The target is bacterial quinol monooxygenase: MAEGHLHTLVTLRAQPDRVEELRETLLGLFEATRAEPGSVSYHLWQNREDPTEFTFVEAWRDEDALAAHFETDHIQEALTRMPDLLAADMELRQYDFLA

The starting antibody Fv, numbered sequentially along each chain, is: VH: EVKLEESGGGLVQPGGSMKLSCAASGFRNNLLTMDWVRQSPEKGLEWVAEISIFLPSGAIHYAESVKGRFTVSRDDSKSSVYLQMNSLRAEDTGIYYCSGWPNRYWGQGTLVTVSA VL: QVVLTQSPGIMSASPGEKVTITCSASSSVSKMYWFQQKPGTSPKLWIYSTSKLISGVPARFRGSGSGTSYSLTISRMEAEDAATYYCQQRSSYPRTFGGGTKLEIK

Co-folded model of the target and the binder:
Amino acid sequence: MAEGHLHTLVTLRAQPDRVEELRETLLGLFEATRAEPGSVSYHLWQNREDPTEFTFVEAWRDEDALAAHFETDHIQEALTRMPDLLAADMELRQYDFLA
Amino acid sequence: EVKLEESGGGLVQPGGSMKLSCAASGFRNNLLTMDWVRQSPEKGLEWVAEISIFLPSGAIHYAESVKGRFTVSRDDSKSSVYLQMNSLRAEDTGIYYCSGWPNRYWGQGTLVTVSA
Amino acid sequence: QVVLTQSPGIMSASPGEKVTITCSASSSVSKMYWFQQKPGTSPKLWIYSTSKLISGVPARFRGSGSGTSYSLTISRMEAEDAATYYCQQRSSYPRTFGGGTKLEIK
């Protein structure tokens, strides 16, 4: 990832009986998200020891690109479903690239 | 679970000011925006303002009818959003709701009456 | 600004009747949202993203449409469905609501 990009982790925790549904919902975001002009990279990881936990590993051109991402129809549609799927608050953390 | 509670409504004269509060419990990183929506018999539901909550930018948008008169602010330490209303007019009368995007959570509403 | 026009403004239906409420937009929007409100209560999101039901909404409700023409349909009216229904677009600022449709039970 190049210096100057905004790097973020977004962690989501599924309700125990909604893991598969959350996974499908999150995977469904990839084509549209990767087509966004401001998306540099977009990956999803699932915790091996706790399958209810998913983490997006993301890079964005800048802060405006991240804001635009959250205003897209595909993200807003997914977020409407989150209260039914999540067990905890979503967590967003921003990082500087070091190495 | 997110719960929203508005407060601060009441009777005010035209040209007056009033500040509404929206306190959220459980509201931290689950909601993208908080919207102020008002309701009157004449106009039904009317979107008033929106503030970005989840993203650091804190972007704010207003309906044209309130631009320049209303100001939205937030206090993250209190999990609260505010609506400062100035230069109030009779047509601002209504029930004011705070609503968390994606419009799944609504408070109970607080009545604002602008009357001489 | 996108103006949403709901039709009809008020209607009555007998139990078991099919109900259709329409929402017409002054310019194209990508999705429509529907809220149900009963007297003395806050609005509730009922249908999101045009056609998807919020959890707990009865399956007799259906949302459909695209572009400038959207609808909410109840396949068989029940007494508990009596309420005011609002459409909302969020495709552009300002966010706008329709004027509402008051649905009454006969």

All structures and binding changes here are computational predictions, not observations.

## Candidate 1

Problem: How does heavy-chain Ser52→Tyr/Phe54→Tyr/Arg104→Pro compare with the starting template?

Solution: Its predicted affinity falls short. The pose shifts, and heavy-chain Tyr52 reaches target Phe70 and Glu71, while position 54 leaves target Phe70 and Met90. Proline gives up arginine's salt bridge to target Asp84. These losses may outweigh the gains.

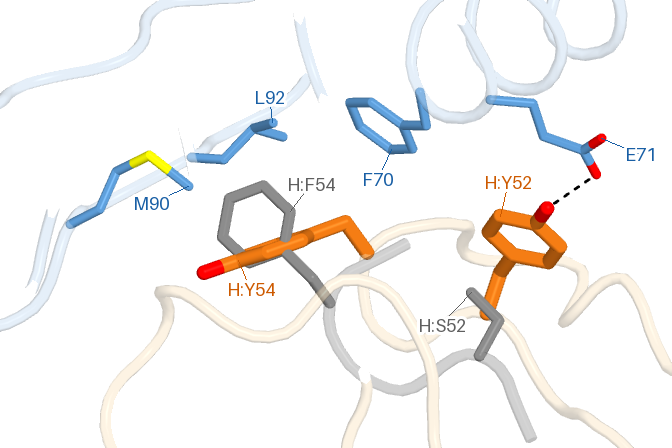
Heavy-chain Ser52→Tyr/Phe54→Tyr (old side chains gray, new orange) with target Phe70, Glu71, Met90 and Leu92 (blue). Only one of the repeated predictions is pictured each time, with dashes for its possible hydrogen bonds; only those that persist from model to model count as bonds in the text.

## Candidate 2

Problem: Any benefit from heavy-chain Ser52→Lys/Arg104→Tyr with light-chain Lys31→Gln?

Solution: Yes, a predicted benefit, and this becomes the template. In a shifted pose, heavy-chain Lys52 forms a salt bridge with target Glu71, where serine had no lasting contact. That may offset the bridges to target Asp84 and Glu77 that the other edits remove.

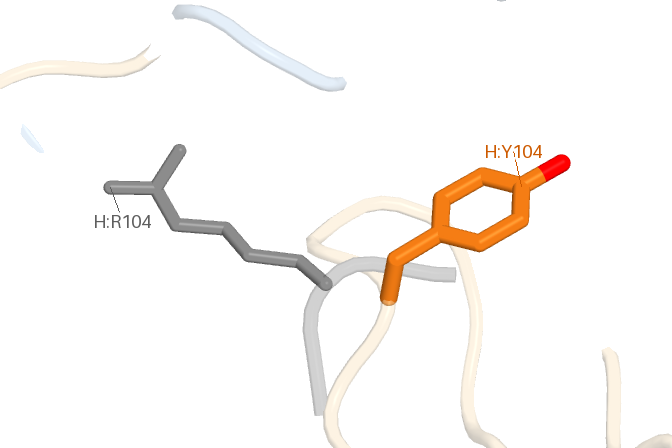
Heavy-chain Arg104→Tyr, with the old binder overlaid on the new pose.

## Candidate 3

Problem: Does the binder attach better after heavy-chain Trp101→Arg with light-chain Tyr48→Thr?

Solution: No, it is predicted to attach far less well. Arginine pairs with target Glu71 but abandons tryptophan's packing against target Gln76 and Leu79. Threonine only grazes target Thr80. A new charge pair seems a poor exchange for two aromatic surfaces.

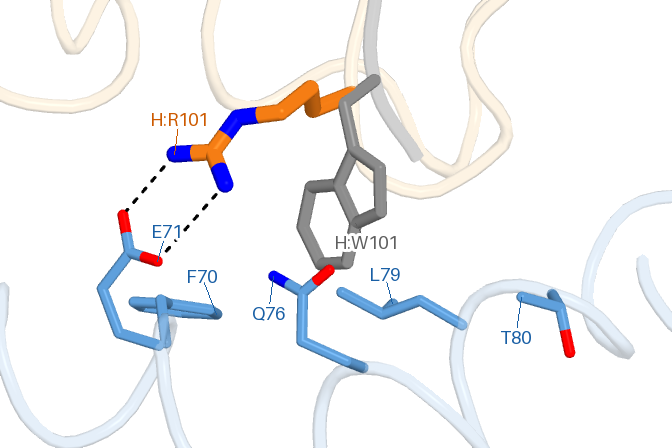
Heavy-chain Trp101→Arg with target Glu71, Gln76 and Leu79.

## Candidate 4

Problem: How does heavy-chain Lys52→Leu/Pro56→Ser with light-chain Tyr48→Ile compare with the template?

Solution: Its modelled affinity falls far short. Serine gains hydrogen bonds to target Glu63, but uncharged leucine cannot keep the salt bridge to target Glu71, and isoleucine loses tyrosine's contact with target Glu77. Either loss could matter.

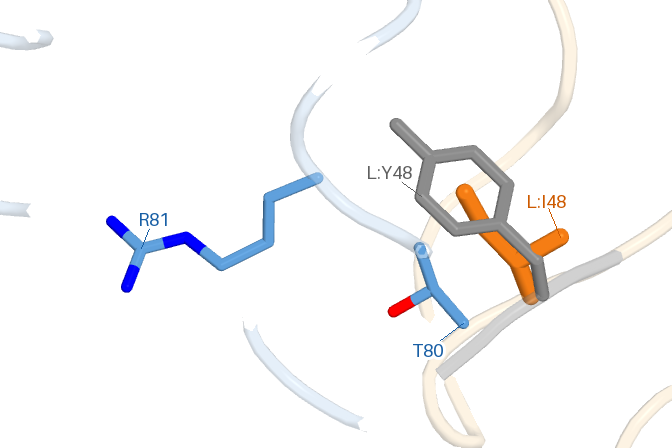
Light-chain Tyr48→Ile with target Thr80 and Arg81, poses overlaid.

## Candidate 5

Problem: Any benefit from light-chain Tyr93→His?

Solution: No predicted benefit or harm, so the template stays. Tyrosine's hydrogen bond to target Glu71 gives way to a glancing contact, suggesting that the bond is dispensable.

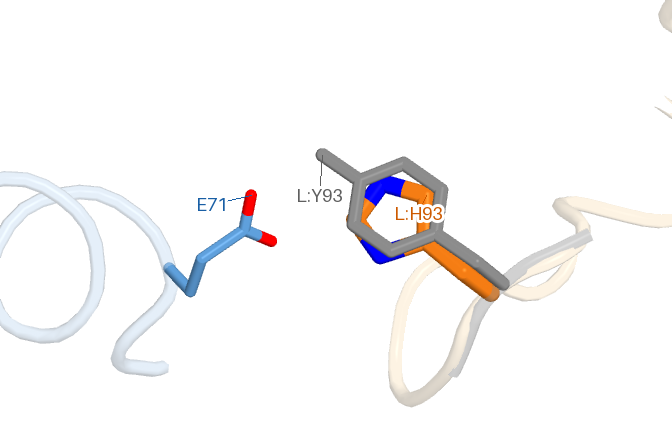
Light-chain Tyr93→His beside target Glu71.

## Candidate 6

Problem: Does light-chain Ser30→Asn/Arg90→Glu improve attachment?

Solution: No, computed attachment is much weaker. Asparagine loses serine's hydrogen bond to target Asp73. Arginine lay near target Glu71, so reversing its charge plausibly adds repulsion from this acidic patch.

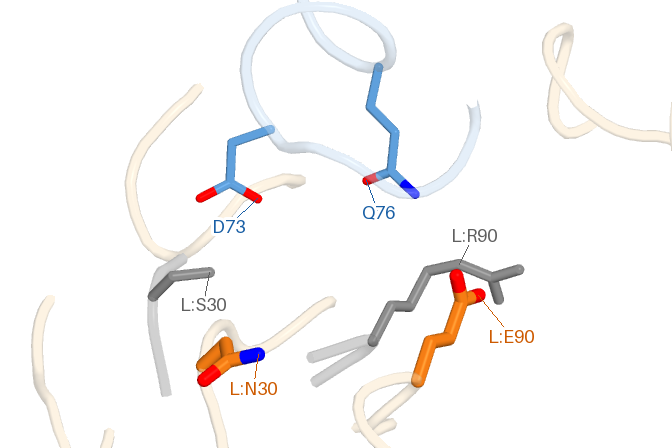
Light-chain Ser30→Asn/Arg90→Glu with target Asp73 and Gln76.

## Candidate 7

Problem: How does heavy-chain Asn30→Glu compare with the template?

Solution: It falls short in predicted affinity. Asparagine hydrogen-bonds to the backbone of target Met90. Glutamate loses that bond and puts a negative charge beside target Asp89, which probably repels it.

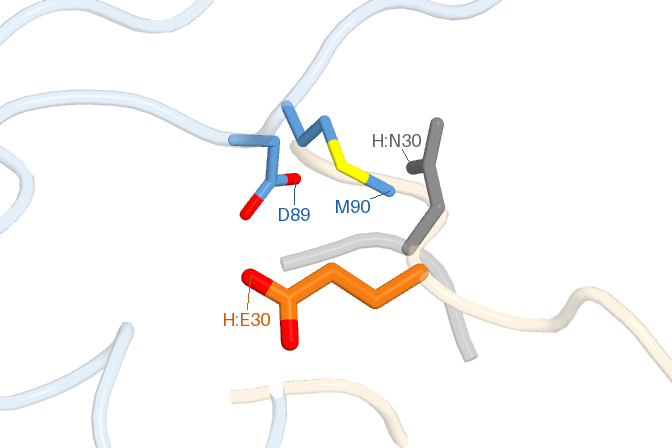
Heavy-chain Asn30→Glu with target Asp89 and Met90.

## Candidate 8

Problem: Any benefit from heavy-chain Asn29→Ile/Asn103→Val with light-chain Tyr48→Ser?

Solution: None, it is a large predicted liability. In the template, heavy-chain Asn103 rests on target Pro83, and light-chain Tyr48 on target Glu77 and Thr80. The candidate cannot be placed reliably, so its contacts offer no explanation.

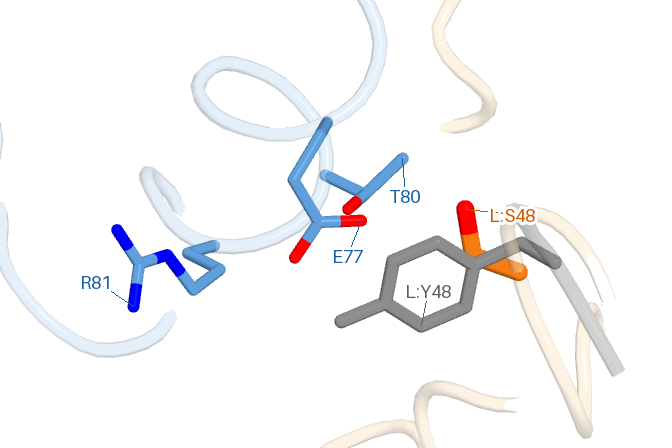
Light-chain Tyr48→Ser with target Glu77, Thr80 and Arg81.

## Candidate 9

Problem: Does the binder attach better after heavy-chain Asn29→Thr/Pro56→Ile with light-chain Lys52→Arg?

Solution: No, it is expected to attach less well. Faint contacts become a backbone hydrogen bond from threonine to target Asp89 and isoleucine packing against target Gln94, while arginine keeps the bridge to target Glu77. These contacts do not explain the decline.

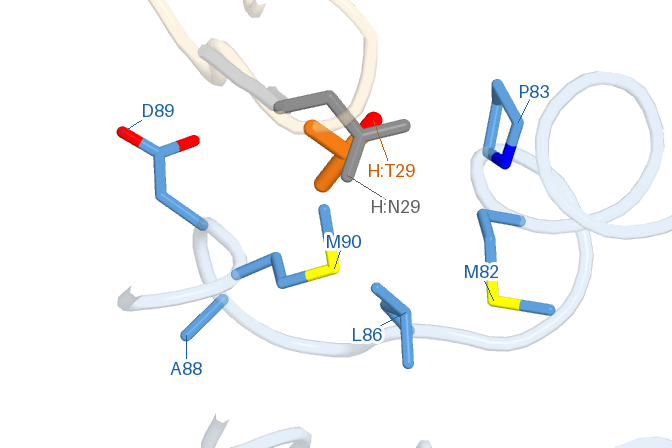
Heavy-chain Asn29→Thr near target Ala88, Asp89 and Met90.

## Candidate 10

Problem: How does heavy-chain Arg28→Thr/Asn29→Phe compare with the template?

Solution: It falls far short in computed affinity. Threonine settles against target Asp89 and Met90, but phenylalanine finds no stable partner. The pose shifts and heavy-chain Asn30 loses its bond to target Met90, perhaps because the bulky ring disturbs the binder's loop.

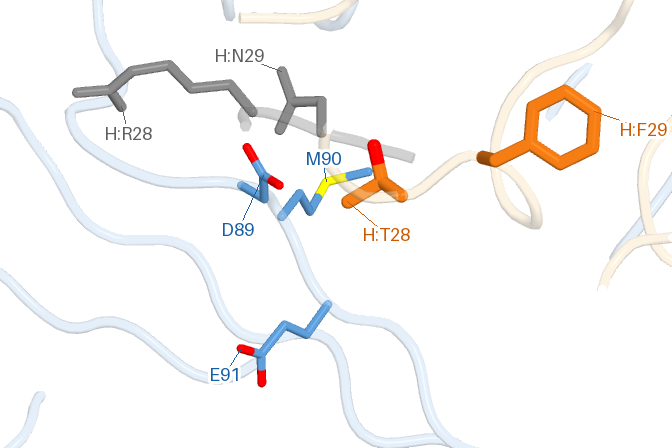
Heavy-chain Arg28→Thr/Asn29→Phe with target Asp89, Met90 and Glu91, poses overlaid.

## Candidate 11

Problem: Any benefit from heavy-chain Ser57→His with light-chain Lys52→His?

Solution: None, it is a predicted liability. Serine's hydrogen bond to target Glu63 and lysine's salt bridge to target Glu77 both disappear. Histidine, bulkier than serine and mostly uncharged, replaces neither, though which loss matters is unresolved.

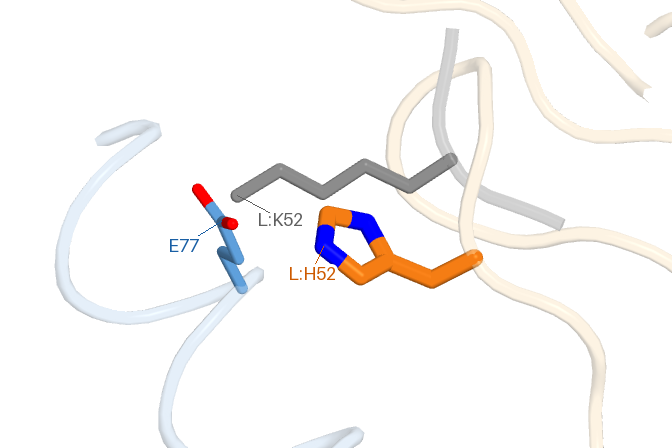
Light-chain Lys52→His beside target Glu77.

## Candidate 12

Problem: Does heavy-chain Phe54→Tyr with light-chain Tyr93→His improve attachment?

Solution: Yes, modelled attachment improves, and both edits enter the template. The histidine edit was neutral alone, which points to heavy-chain Tyr54, at least in this background. Like phenylalanine, it lies against target Leu66 and Phe70, so its contacts leave the gain unexplained.

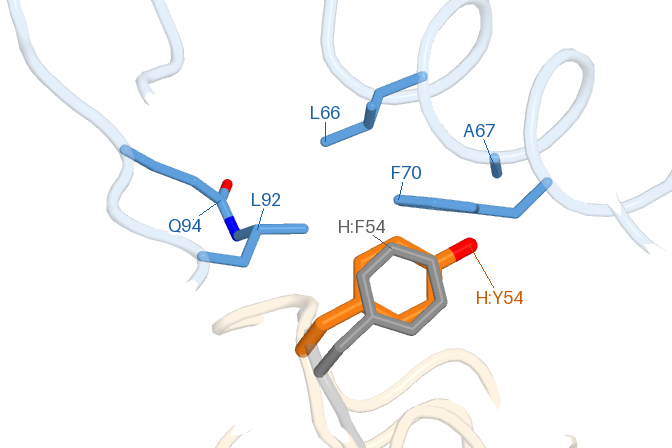
Heavy-chain Phe54→Tyr with target Leu66, Phe70 and Gln94.

## Candidate 13

Problem: How does light-chain Tyr33→Lys compare with the template?

Solution: It is predicted to outperform the template and replaces it. Tyrosine's hydrogen bond to target Gln76 goes, but heavy-chain Leu32 now meets target Leu79, whose backbone gains a hydrogen bond from heavy-chain Trp101. The benefit may be indirect, or reflect added positive charge near an acidic surface.

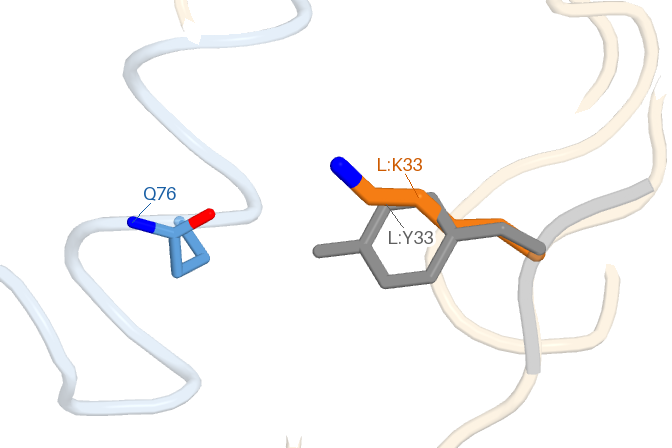
Light-chain Tyr33→Lys beside target Gln76.

## Candidate 14

Problem: Any benefit from heavy-chain Arg28→Asn/Pro102→Leu with light-chain Lys33→Tyr?

Solution: Yes, a predicted benefit, and all three carry forward. Asparagine keeps the backbone bond to target Asp89 while removing a positive charge near target Arg93. Leucine packs against target Gln76 and Leu79, where proline made little contact, and tyrosine restores its bond to target Gln76. Relieved repulsion and fuller packing may both contribute.

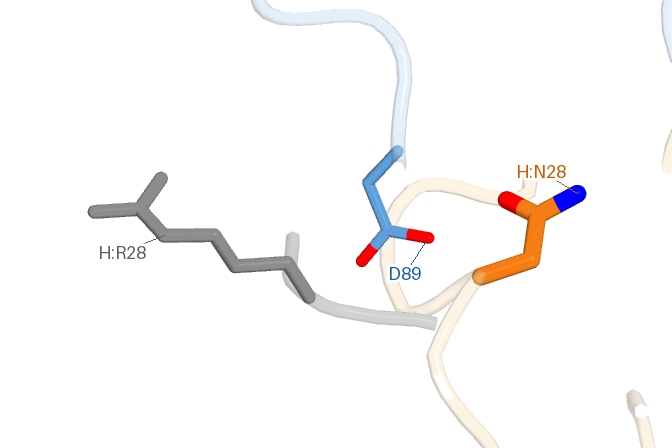
Heavy-chain Arg28→Asn with target Asp89, poses overlaid.

## Candidate 15

Problem: Does the binder attach better after light-chain Lys52→Leu?

Solution: No, predicted attachment is about as before, and the template stays. Leucine still leans on target Glu77 without the salt bridge, suggesting that this charge pair adds little.

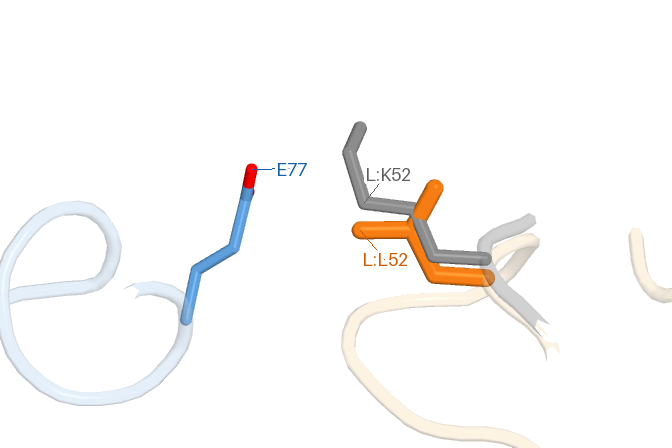
Light-chain Lys52→Leu beside target Glu77.

## Candidate 16

Problem: How does heavy-chain Asn28→Asp with light-chain Tyr48→Leu/His93→Met compare with the template?

Solution: Its expected affinity falls short. Aspartate keeps the backbone bond to target Asp89 but probably repels its side chain, and heavy-chain Asn30 loses its bond to target Met90. Leucine trades target Arg81 for Glu77, while methionine makes no lasting contact.

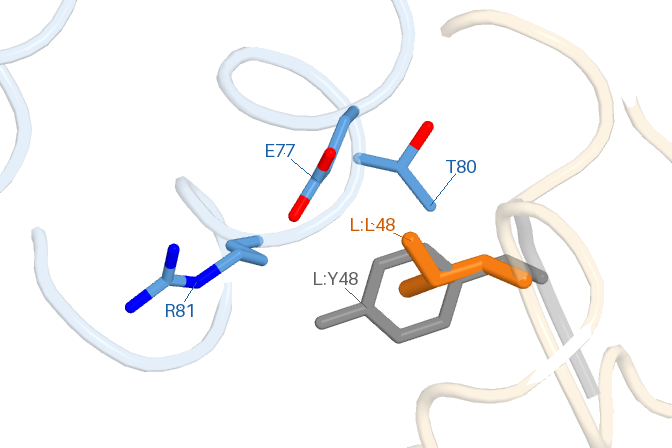
Light-chain Tyr48→Leu with target Glu77, Thr80 and Arg81.

## Candidate 17

Problem: Any benefit from heavy-chain Phe27→Tyr/Leu55→Phe with light-chain Arg95→Gly?

Solution: None, it is a modelled liability. Heavy-chain position 27 loses its packing against target Ala87 and Ala88, and glycine removes a salt bridge to target Glu71. Heavy-chain Phe55 reaches target Gln94, but its neighbour Tyr54 leaves target Ala67 and Phe70. Any of these changes could be responsible.

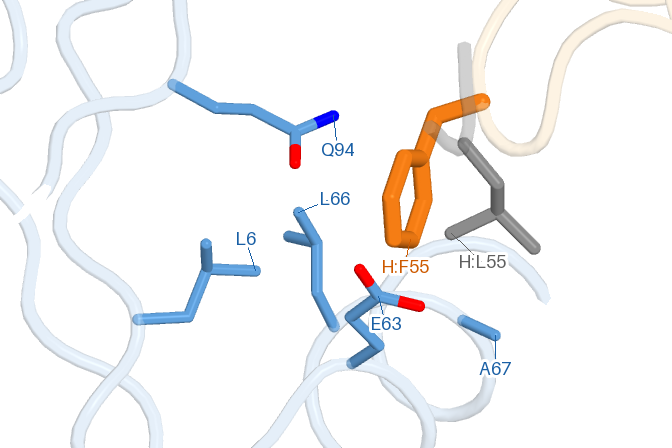
Heavy-chain Leu55→Phe with target Glu63, Leu66, Ala67 and Gln94.

## What the predictions favor

Candidate 14 is the best overall, with a confidently modelled interface and far better predicted binding than the start: VH: EVKLEESGGGLVQPGGSMKLSCAASGFNNNLLTMDWVRQSPEKGLEWVAEIKIYLPSGAIHYAESVKGRFTVSRDDSKSSVYLQMNSLRAEDTGIYYCSGWLNYYWGQGTLVTVSA VL: QVVLTQSPGIMSASPGEKVTITCSASSSVSQMYWFQQKPGTSPKLWIYSTSKLISGVPARFRGSGSGTSYSLTISRMEAEDAATYYCQQRSSHPRTFGGGTKLEIK

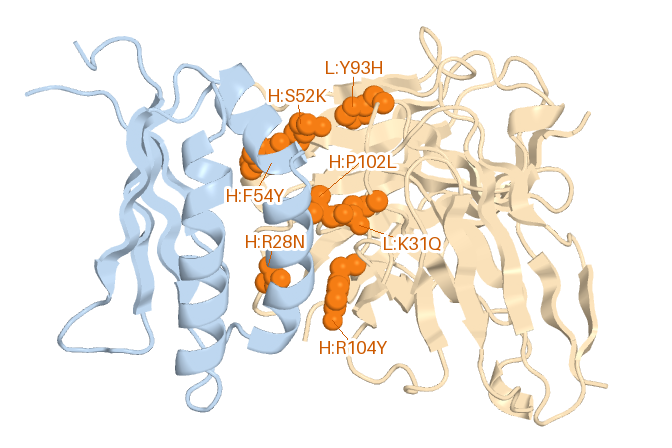
The final complex, target pale blue and binder pale orange, with side chains changed from the start as orange spheres.

The predictions favor aromatic and hydrophobic side chains along the target's helices. Heavy-chain Tyr54 and Leu55 cover the patch around target Leu66, while heavy-chain Leu32, Trp101 and Leu102 gather around target Leu79. Light-chain Tyr48, against target Thr80, seems worth keeping: every replacement fares worse, though always alongside other edits.

They also favor positive partners for target Glu71, namely heavy-chain Lys52 and light-chain Arg95, whereas light-chain position 52 tolerates leucine. Small neutral hydrogen-bonding residues suit the other acidic sites: heavy-chain Ser57 at target Glu63, light-chain Ser30 at target Asp73, and heavy-chain Asn28 to Asn30 along target Asp89 and Met90.

They disfavor negative charge near target Asp89, most clearly at heavy-chain position 30. Less certainly, since those edits come in groups, they also disfavor an acid at light-chain position 90, bulky hydrophobic residues at heavy-chain position 29, and losing heavy-chain Trp101.